# Reading an antibody interface with SdhE

The starting design is an antibody Fv modelled against a largely helical surface of SdhE, an FAD assembly factor from Pseudomonadota.

Target sequence: MSEPSQSRFKRLLFRAHHMGSNENDILFGRFAARRLSSFTPEQLDRFELLLGQTDSDLFDWVTGKSPVPAEFDHDVMAMIRTFVQTEASVP

Starting design: VH: EVQLVQSGAEVKKPGASVKVSCKASGYNFTKYVIHWVRQAPGQGLEWIGYILAIFNLRTYRRKFQGRVTMTADTSTSTVYMELSSLRSEDTAVYYCARLDDEIKHYFILAYWGQGTLVTVSS VL: DVQVTQSPSSLSASVGDRVTITCRSSQSIDDYYGYSSLSWYLHKPGKAPQLLIYEVSNRASGVPDRFSGSGSGTDFTLTISSLQPEDFATYYCQQSDVHTSTFGQGTKVEIK

Predicted starting complex, target first:
């Protein structure tokens, strides 16, 4: 990865751990630490836009309490929702 | 007031399992991680792992992977740590702990349970 | 796989002494903005550990101002400016990353 890509990775990892709620900090932080290094620039863009949404909206979308809006119904959202389900089934 | 109250002391034989409980009160139990930390006699503090009940997310230190299981019972606001295949080296005081509300860093442990002595002897 | 090592392992000091304990990590633990998740705890026999310092230099609520922390990168220091009788304890540094945490092996401070 180039130096700008490494810097972006570290910045997004930091933001994912500082969302604002304890539950989202852990969920998004762990997801980012595990998956961001393999993301394309377009996937990083999608992830970054998700980090800008409210904690309650993100929680409701990833847990299925509310439907995912069409503008966020993309591959990165699907990965996050799968991550929530997979982590719950693996000790 | 945040409180973490742990189960009582246990005496176990090598090869057995132990399950220590940590009952939480004074806050929304499911939204905060509960960490487990132990101290063997003459040794320092050793981080074991954590559980976040709302997502059932668990992380264990590698040395405990395969022997430790953390679970939560949301109806009783209780976290359990089970350690299996016990050895004499597992004799320790086991603590549950939680982060501070205002610091907002989930590894900074401001609230601690009173500790549970687990003794593994023949 | 970040390890932290404290020095000294133990020390004896008199009331009023300035005490310095160091914690060295096996690699830099600075985050994107140059901050480090390095904390210090006090532990007395029969009691739960007590948080003293978090994020290198911030005192936890109720901690006297004789306790201070400093450092960056791989080298961190806890200082007790004027040792008091109640400061007899074992002190631990703690580092954490996004997944795991590690404590130092501890420094036992004995009052002469």
């Amino acid at each position: 990865m180039s130096e700008p890509s490494q810097s972006r990775f570290k910045r997004l990892l930091f933001r994912a751990h500082h969302m604002g709620s304890n539950e989202n900090d852990i969920l998004f932080g762990r997801f980012a630490a595990r998956r961001l290094s393999s993301f394309t620039p377009e996937q990083l863009d999608r992830f970054e836009l998700l980090l800008g949404q409210t904690d309650s909206d993100l929680f409701d979308w990833v847990t299925g309490k509310s439907p995912v809006p069409a503008e966020f119904d993309h591959d990165v959202m699907a990965m996050i929702r799968t991550f929530v389900q997979t982590e719950a089934s693996v000790p | 007031e945040v409180q973490l109250v742990q189960s009582g002391a246990e005496v176990k034989k090598p090869g057995a399992s132990v399950k220590v409980s940590c009952k939480a009160s004074g806050y929304n139990f499911t939204k905060y991680v509960i960490h487990w930390v132990r101290q063997a006699p003459g040794q320092g503090l050793e981080w074991i792992g954590y559980i976040l009940a709302i997502f059932n997310l668990r992380t264990y230190r590698r040395k405990f992977q395969g022997r430790v299981t953390m679970t939560a019972d949301t109806s009783t606001s209780t976290v359990y740590m089970e350690l299996s295949s016990l050895r004499s080296e597992d004799t320790a005081v086991y603590y549950c702990a939680r982060l501070d509300d205002e610091i907002k860093h989930y590894f900074i442990l401001a609230y601690w349970g009173q500790g549970t002595l687990v003794t593994v002897s023949s | 796989d970040v390890q932290v090592t404290q020095s000294p392992s133990s020390l004896s000091a008199s009331v009023g002494d300035r005490v310095t304990i160091t914690c060295r990590s096996s690699q830099s633990i600075d985050d994107y903005y140059g901050y480090s998740s390095l904390s210090w705890y006090l532990h007395k026999p029969g009691k739960a550990p007590q948080l003293l310092i978090y994020e290198v230099s911030n005192r936890a609520s109720g901690v006297p101002d004789r306790f201070s922390g400093s450092g960056s990168g791989t080298d961190f220091t806890l200082t007790i400016s004027s040792l008091q009788p109640e400061d007899f304890a074992t002190y631990y540094c703690q580092q954490s990353d996004v997944h795991t945490s590690t404590f130092g092996q501890g420094t036992k401070v004995e009052i002469k």

Residues are numbered sequentially along each chain. The heavy-chain CDR-H2 loop covers the target's hydrophobic Ile26, Leu27 and Phe59 and hydrogen-bonds to its Arg30, while heavy-chain Lys31 forms a salt bridge with target Glu23. Light-chain loops lie along the target from Lys10 to His17.

All structures and outcomes here are computed predictions, unverified by experiment. Each variant adds one mutation to the template, the best design so far.

## 1. Heavy-chain Ala110 to His

Q: Ala110, in CDR-H3, makes no lasting target contact. If His here were the only difference, would binding remain the same?

A: Yes, it is predicted to. His also stays clear of the target, and the template stands.

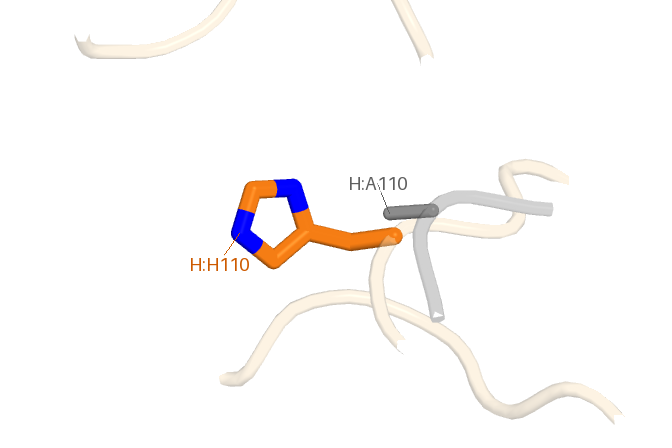
Heavy-chain Ala110 (gray) to His (orange), with no target residue (blue in other close-ups) near enough to draw. Only one of the repeated predictions is pictured each time, with dashes for its possible hydrogen bonds; the text goes by what most predictions agree on, which may be fewer bonds.

## 2. Heavy-chain Thr59 to Tyr

Q: Thr59, in CDR-H2, hydrogen-bonds to target Arg30. Does the antibody attach better with Tyr?

A: No, about as before in the model. Tyr rests against Arg30 instead, and small contacts appear elsewhere, perhaps offsetting the lost bond. Thr stays.

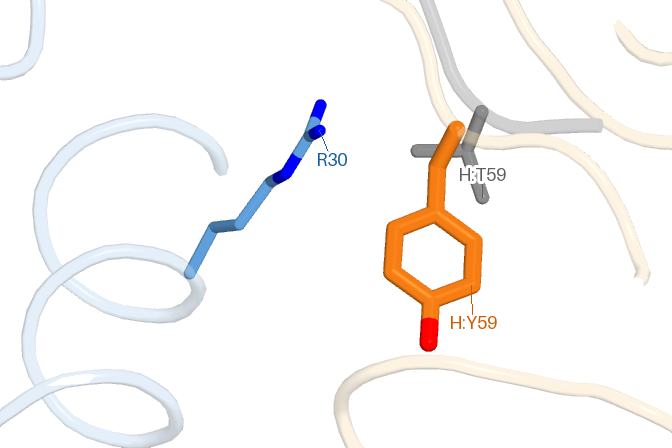
Heavy-chain Thr59 to Tyr, with target Arg30.

## 3. Heavy-chain Asn56 to Leu

Q: Asn56, in CDR-H2, only grazes target Ala88. Which way does Leu shift affinity?

A: Neither way; predicted affinity holds. Leu sits against Ala88, but this small contact apparently adds little. Asn stays.

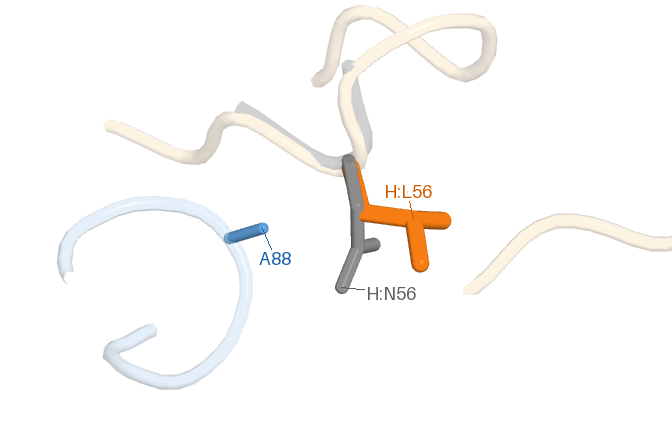
Heavy-chain Asn56 to Leu, with target Ala88.

## 4. Heavy-chain Thr59 to Val

Q: Val resembles Thr59 in shape but lacks a hydroxyl for bonding to target Arg30. How would you characterise the outcome?

A: Unchanged predicted binding. Val leans on Arg30, heavy-chain Arg58 loses its backbone bond to that residue, and heavy-chain Phe55 reaches target Val84. Thr stays, though both replacements suggest its hydrogen bond is dispensable.

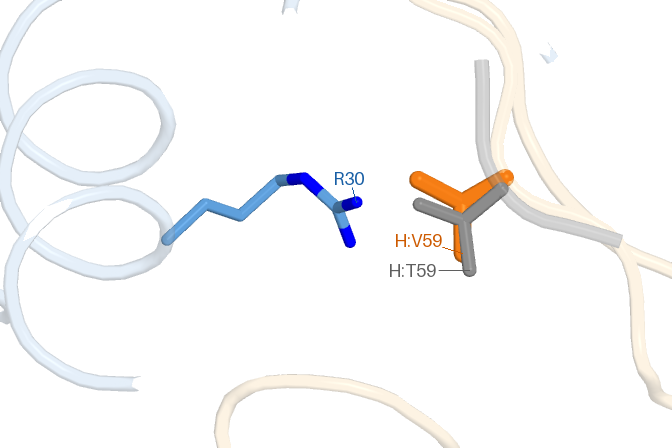
Heavy-chain Thr59 to Val, with target Arg30.

## 5. Heavy-chain Leu99 to Asn

Q: Leu99, in CDR-H3, just brushes target Asn22. With Asn as the only difference, would binding remain the same?

A: No, it is predicted to increase. Asn99 hydrogen-bonds to Asn22, so an amide probably suits this polar neighbour better than a hydrocarbon does. Heavy-chain Tyr106 also meets target Asp25, while heavy-chain Tyr32 leaves Asn22. This variant becomes the template.

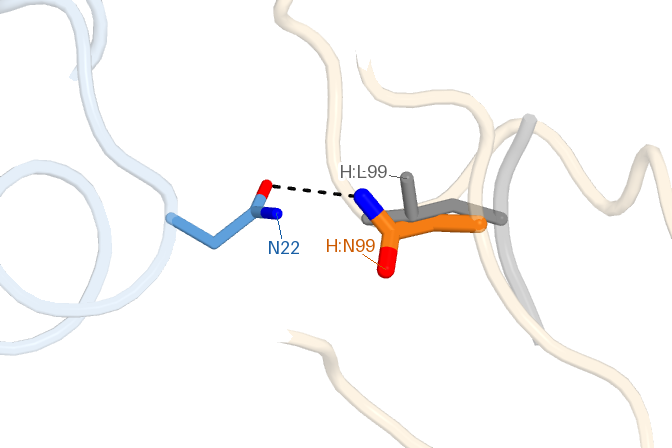
Heavy-chain Leu99 to Asn, with target Asn22.

## 6. Heavy-chain Leu57 to Phe

Q: Leu57, in CDR-H2, touches target Ile26, Arg30 and Ala88. Could you say whether the antibody attaches better with Phe?

A: Yes, it attaches better in the model. Phe keeps those partners and adds target Leu27, Val84 and Glu87, while heavy-chain Asn56 and Arg58 gain hydrogen bonds to the Ala88 backbone. The larger ring plausibly fills space between two helical stretches. Phe57 is carried forward.

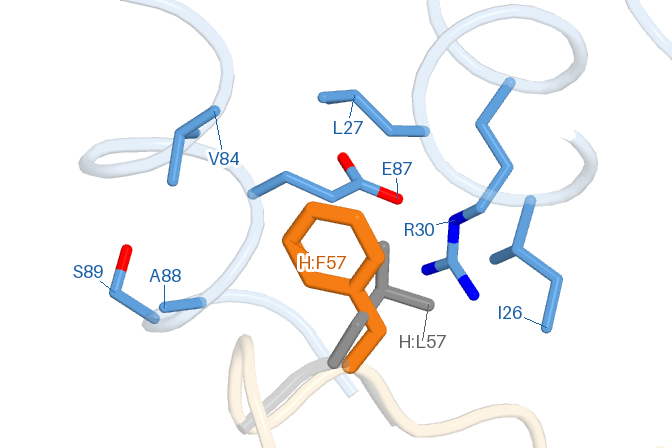
Heavy-chain Leu57 to Phe, with target Ile26, Leu27, Arg30, Val84, Glu87 and Ala88.

## 7. Heavy-chain Asn56 to Met

Q: Asn56 now hydrogen-bonds to the backbone of target Ala88. In which direction does Met move affinity?

A: In neither, by prediction. Met scarcely reaches Ala88, and heavy-chain Phe57 loses target Val84, so neither the bond nor that contact seems essential. The template stands.

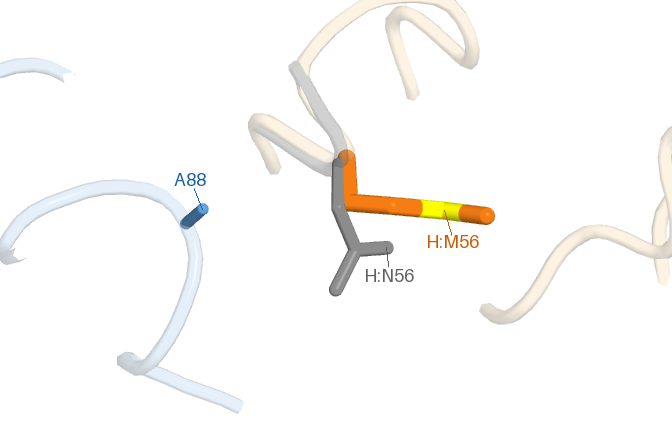
Heavy-chain Asn56 to Met, with target Ala88.

## 8. Light-chain Tyr32 to Glu

Q: Tyr32, in CDR-L1, hydrogen-bonds to target Ser7 and lies against Lys10, Arg11 and Phe14. What is the outcome with Glu?

A: Unchanged binding, as modelled. Glu finds no stable partner despite the nearby positive charges, and two contacts elsewhere lapse. The contacts do not explain why these losses cost so little. Tyr stays.

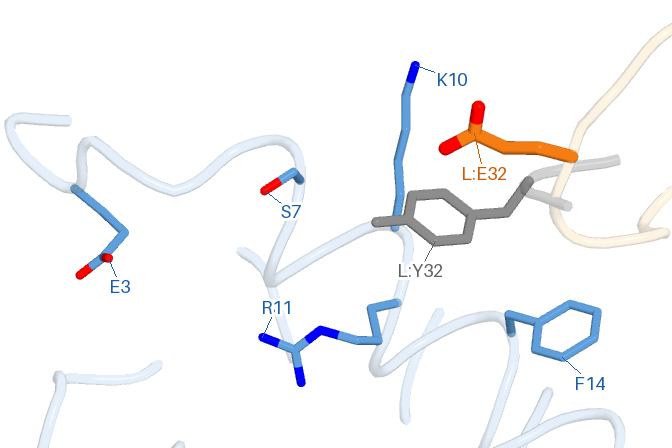
Light-chain Tyr32 to Glu, with target Glu3, Ser7, Lys10, Arg11 and Phe14.

## 9. Heavy-chain Tyr50 to Gly

Q: Tyr50, in CDR-H2, hydrogen-bonds to target Arg30. Would binding remain the same with Gly?

A: No, it is predicted to decrease. Gly makes no lasting contact, and heavy-chain Leu52, Phe55 and Phe57 each lose a target partner, despite gains elsewhere. The tyrosine may both hold Arg30 and brace the loop, which flexible Gly cannot do. Tyr stays.

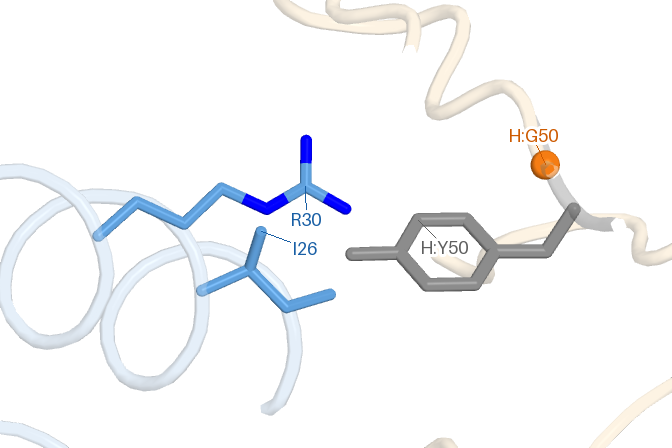
Heavy-chain Tyr50 to Gly, with target Ile26 and Arg30.

## 10. Heavy-chain Arg58 to Leu

Q: Arg58, in CDR-H2, bonds through its backbone to target Arg30, hydrogen-bonds to the target's Ala88 backbone and touches its Pro91. Does Leu make the antibody attach better?

A: No, it attaches less well in the model. Leu keeps only the Arg30 bond. Heavy-chain Phe57 loses target Val84 and Ala88, and heavy-chain Tyr60 loses Pro91, suggesting a looser hold on the target's C-terminal end. Arg stays.

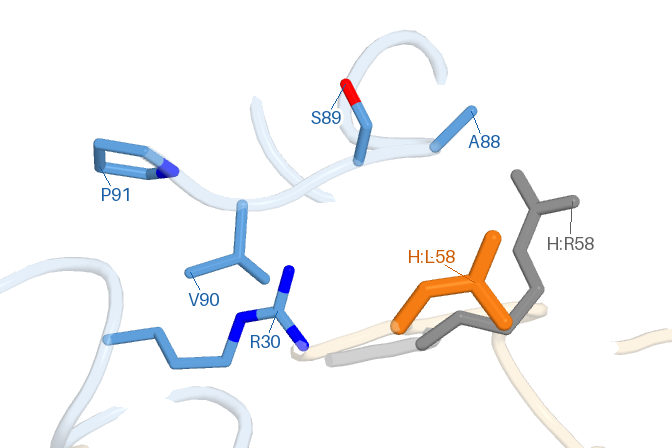
Heavy-chain Arg58 to Leu, with target Arg30 and Ala88 through Pro91.

## 11. Light-chain Val98 to Phe

Q: Val98, in CDR-L3, rests on target His17. Which way does Phe shift affinity?

A: Upward; predicted affinity rises. Phe covers both His17 and His18 of the target, probably because a broad ring reaches further. That seems to outweigh lost heavy-chain contacts with target Asn22, Glu23 and Thr63. Phe98 joins the template.

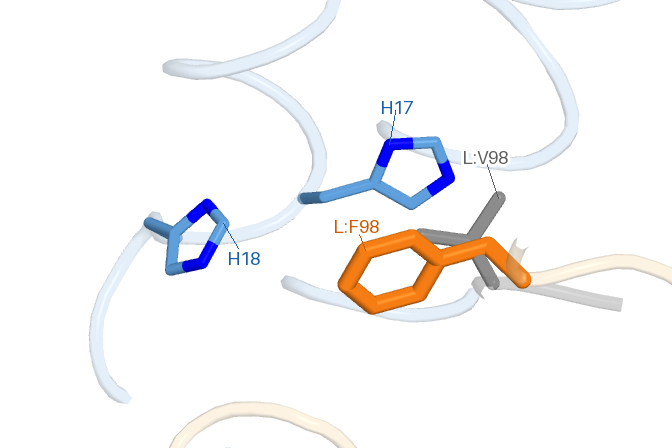
Light-chain Val98 to Phe, with target His17 and His18.

## 12. Heavy-chain Phe55 to Leu

Q: Phe55, in CDR-H2, touches target Glu23, Leu27, Phe59 and Val84. How would you characterise binding with Leu?

A: Improved, by prediction. Leu retains only Leu27 and Phe59, but heavy-chain Lys31 regains a backbone bond to target Asn22, heavy-chain Leu52 returns to Glu23, and heavy-chain Phe57 reaches target Phe83. A smaller hydrophobic residue may let its neighbours settle. Leu55 is carried forward.

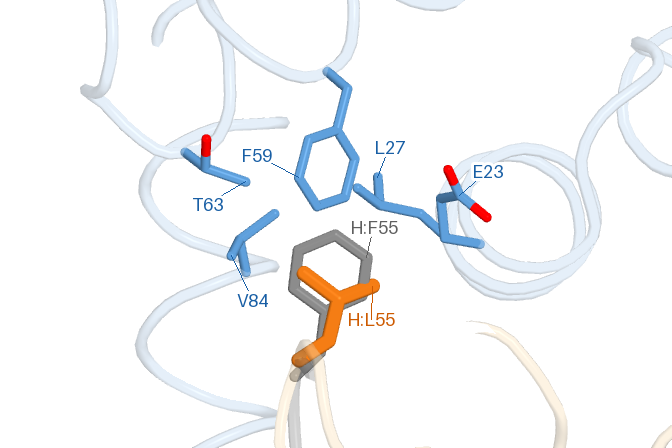
Heavy-chain Phe55 to Leu, with target Glu23, Leu27, Phe59, Thr63 and Val84.

## 13. Light-chain Tyr32 to Thr

Q: In this template, Tyr32 merely skims target Phe14. If Thr replaced it, would binding remain the same?

A: Yes, it is expected to. Thr has no steady partner, while heavy-chain Lys104 gains a salt bridge to target Asp25. As with Glu, the position seems to matter little. Tyr stays.

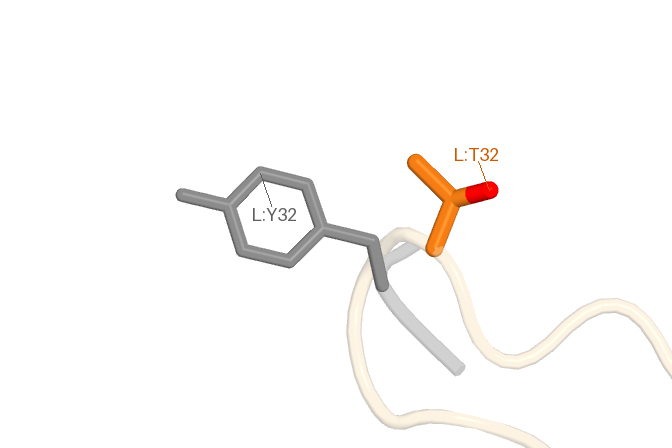
Light-chain Tyr32 to Thr, with no target residue near enough to draw.

## 14. Heavy-chain Val33 to Pro

Q: Val33, in CDR-H1, hardly reaches target Ile26. Does the antibody attach better with Pro?

A: Yes, it is predicted to. Pro nestles against target Asn22 and Ile26, and heavy-chain Arg58 gains a hydrogen bond to the backbone of target Val90. The compact ring may fit more closely and steady the loop. Pro33 enters the template.

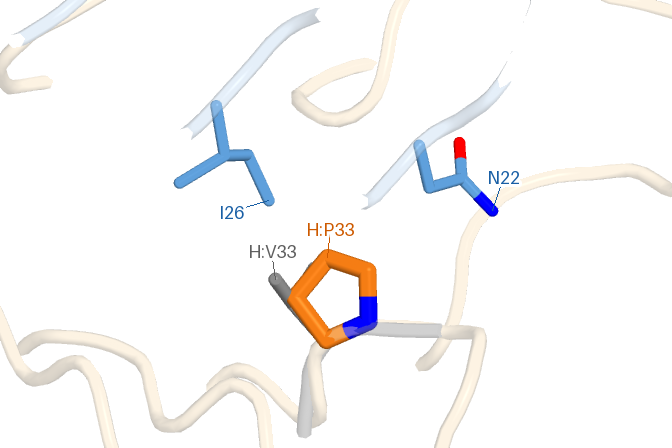
Heavy-chain Val33 to Pro, with target Asn22 and Ile26.

## 15. Heavy-chain Arg58 to Leu

Q: Arg58 now bonds to target Arg30 and the Val90 backbone, and touches Pro91. Which way does Leu shift affinity in this template?

A: Neither way; computed affinity is about the same. The Val90 bond goes, as does heavy-chain Phe57's contact with target Val84, but Leu keeps the backbone bond to Arg30. This time the Pro91 contacts survive, which may explain the difference from variant 10. Arg stays.

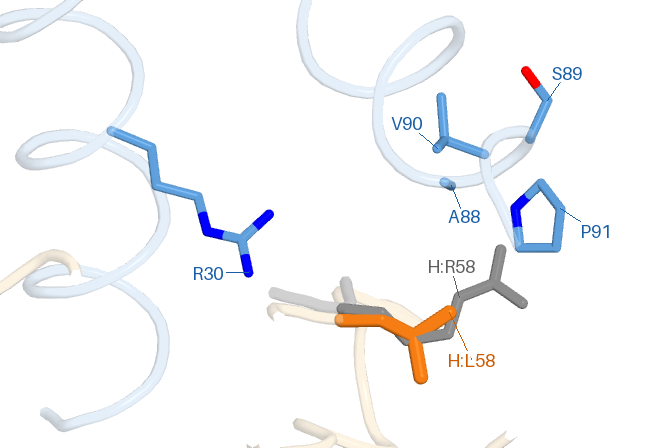
Heavy-chain Arg58 to Leu, with target Arg30 and Ala88 through Pro91.

## What SdhE wants from a binder

The best design is variant 14, predicted to bind far better than the start. It carries heavy-chain Pro33, Leu55, Phe57 and Asn99, and light-chain Phe98.

Final design: VH: EVQLVQSGAEVKKPGASVKVSCKASGYNFTKYPIHWVRQAPGQGLEWIGYILAILNFRTYRRKFQGRVTMTADTSTSTVYMELSSLRSEDTAVYYCARNDDEIKHYFILAYWGQGTLVTVSS VL: DVQVTQSPSSLSASVGDRVTITCRSSQSIDDYYGYSSLSWYLHKPGKAPQLLIYEVSNRASGVPDRFSGSGSGTDFTLTISSLQPEDFATYYCQQSDFHTSTFGQGTKVEIK

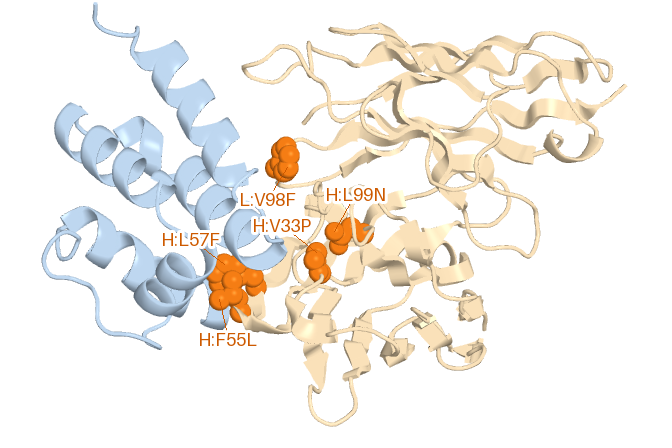
The final complex, with the target pale blue, the antibody pale orange and side chains that differ from the start as orange spheres.

The predictions favor a well-fitted hydrophobic centre: heavy-chain Phe57 between target Leu27, Arg30 and the helix around Val84, the smaller heavy-chain Leu55 against target Leu27 and Phe59, and heavy-chain Pro33 on target Ile26. Around it, they favor a hydrogen-bonding side chain at heavy-chain 99 for target Asn22, and an aromatic ring at light-chain 98 over target His17 and His18.

They disfavor stripping heavy-chain Tyr50 to Gly. Arg is the safer choice at heavy-chain 58, where Leu is tolerated in only one of two templates. Heavy-chain 56, 59 and 110 and light-chain 32 accept the mutations tried without predicted gain, so a contact in the model is not always one that matters.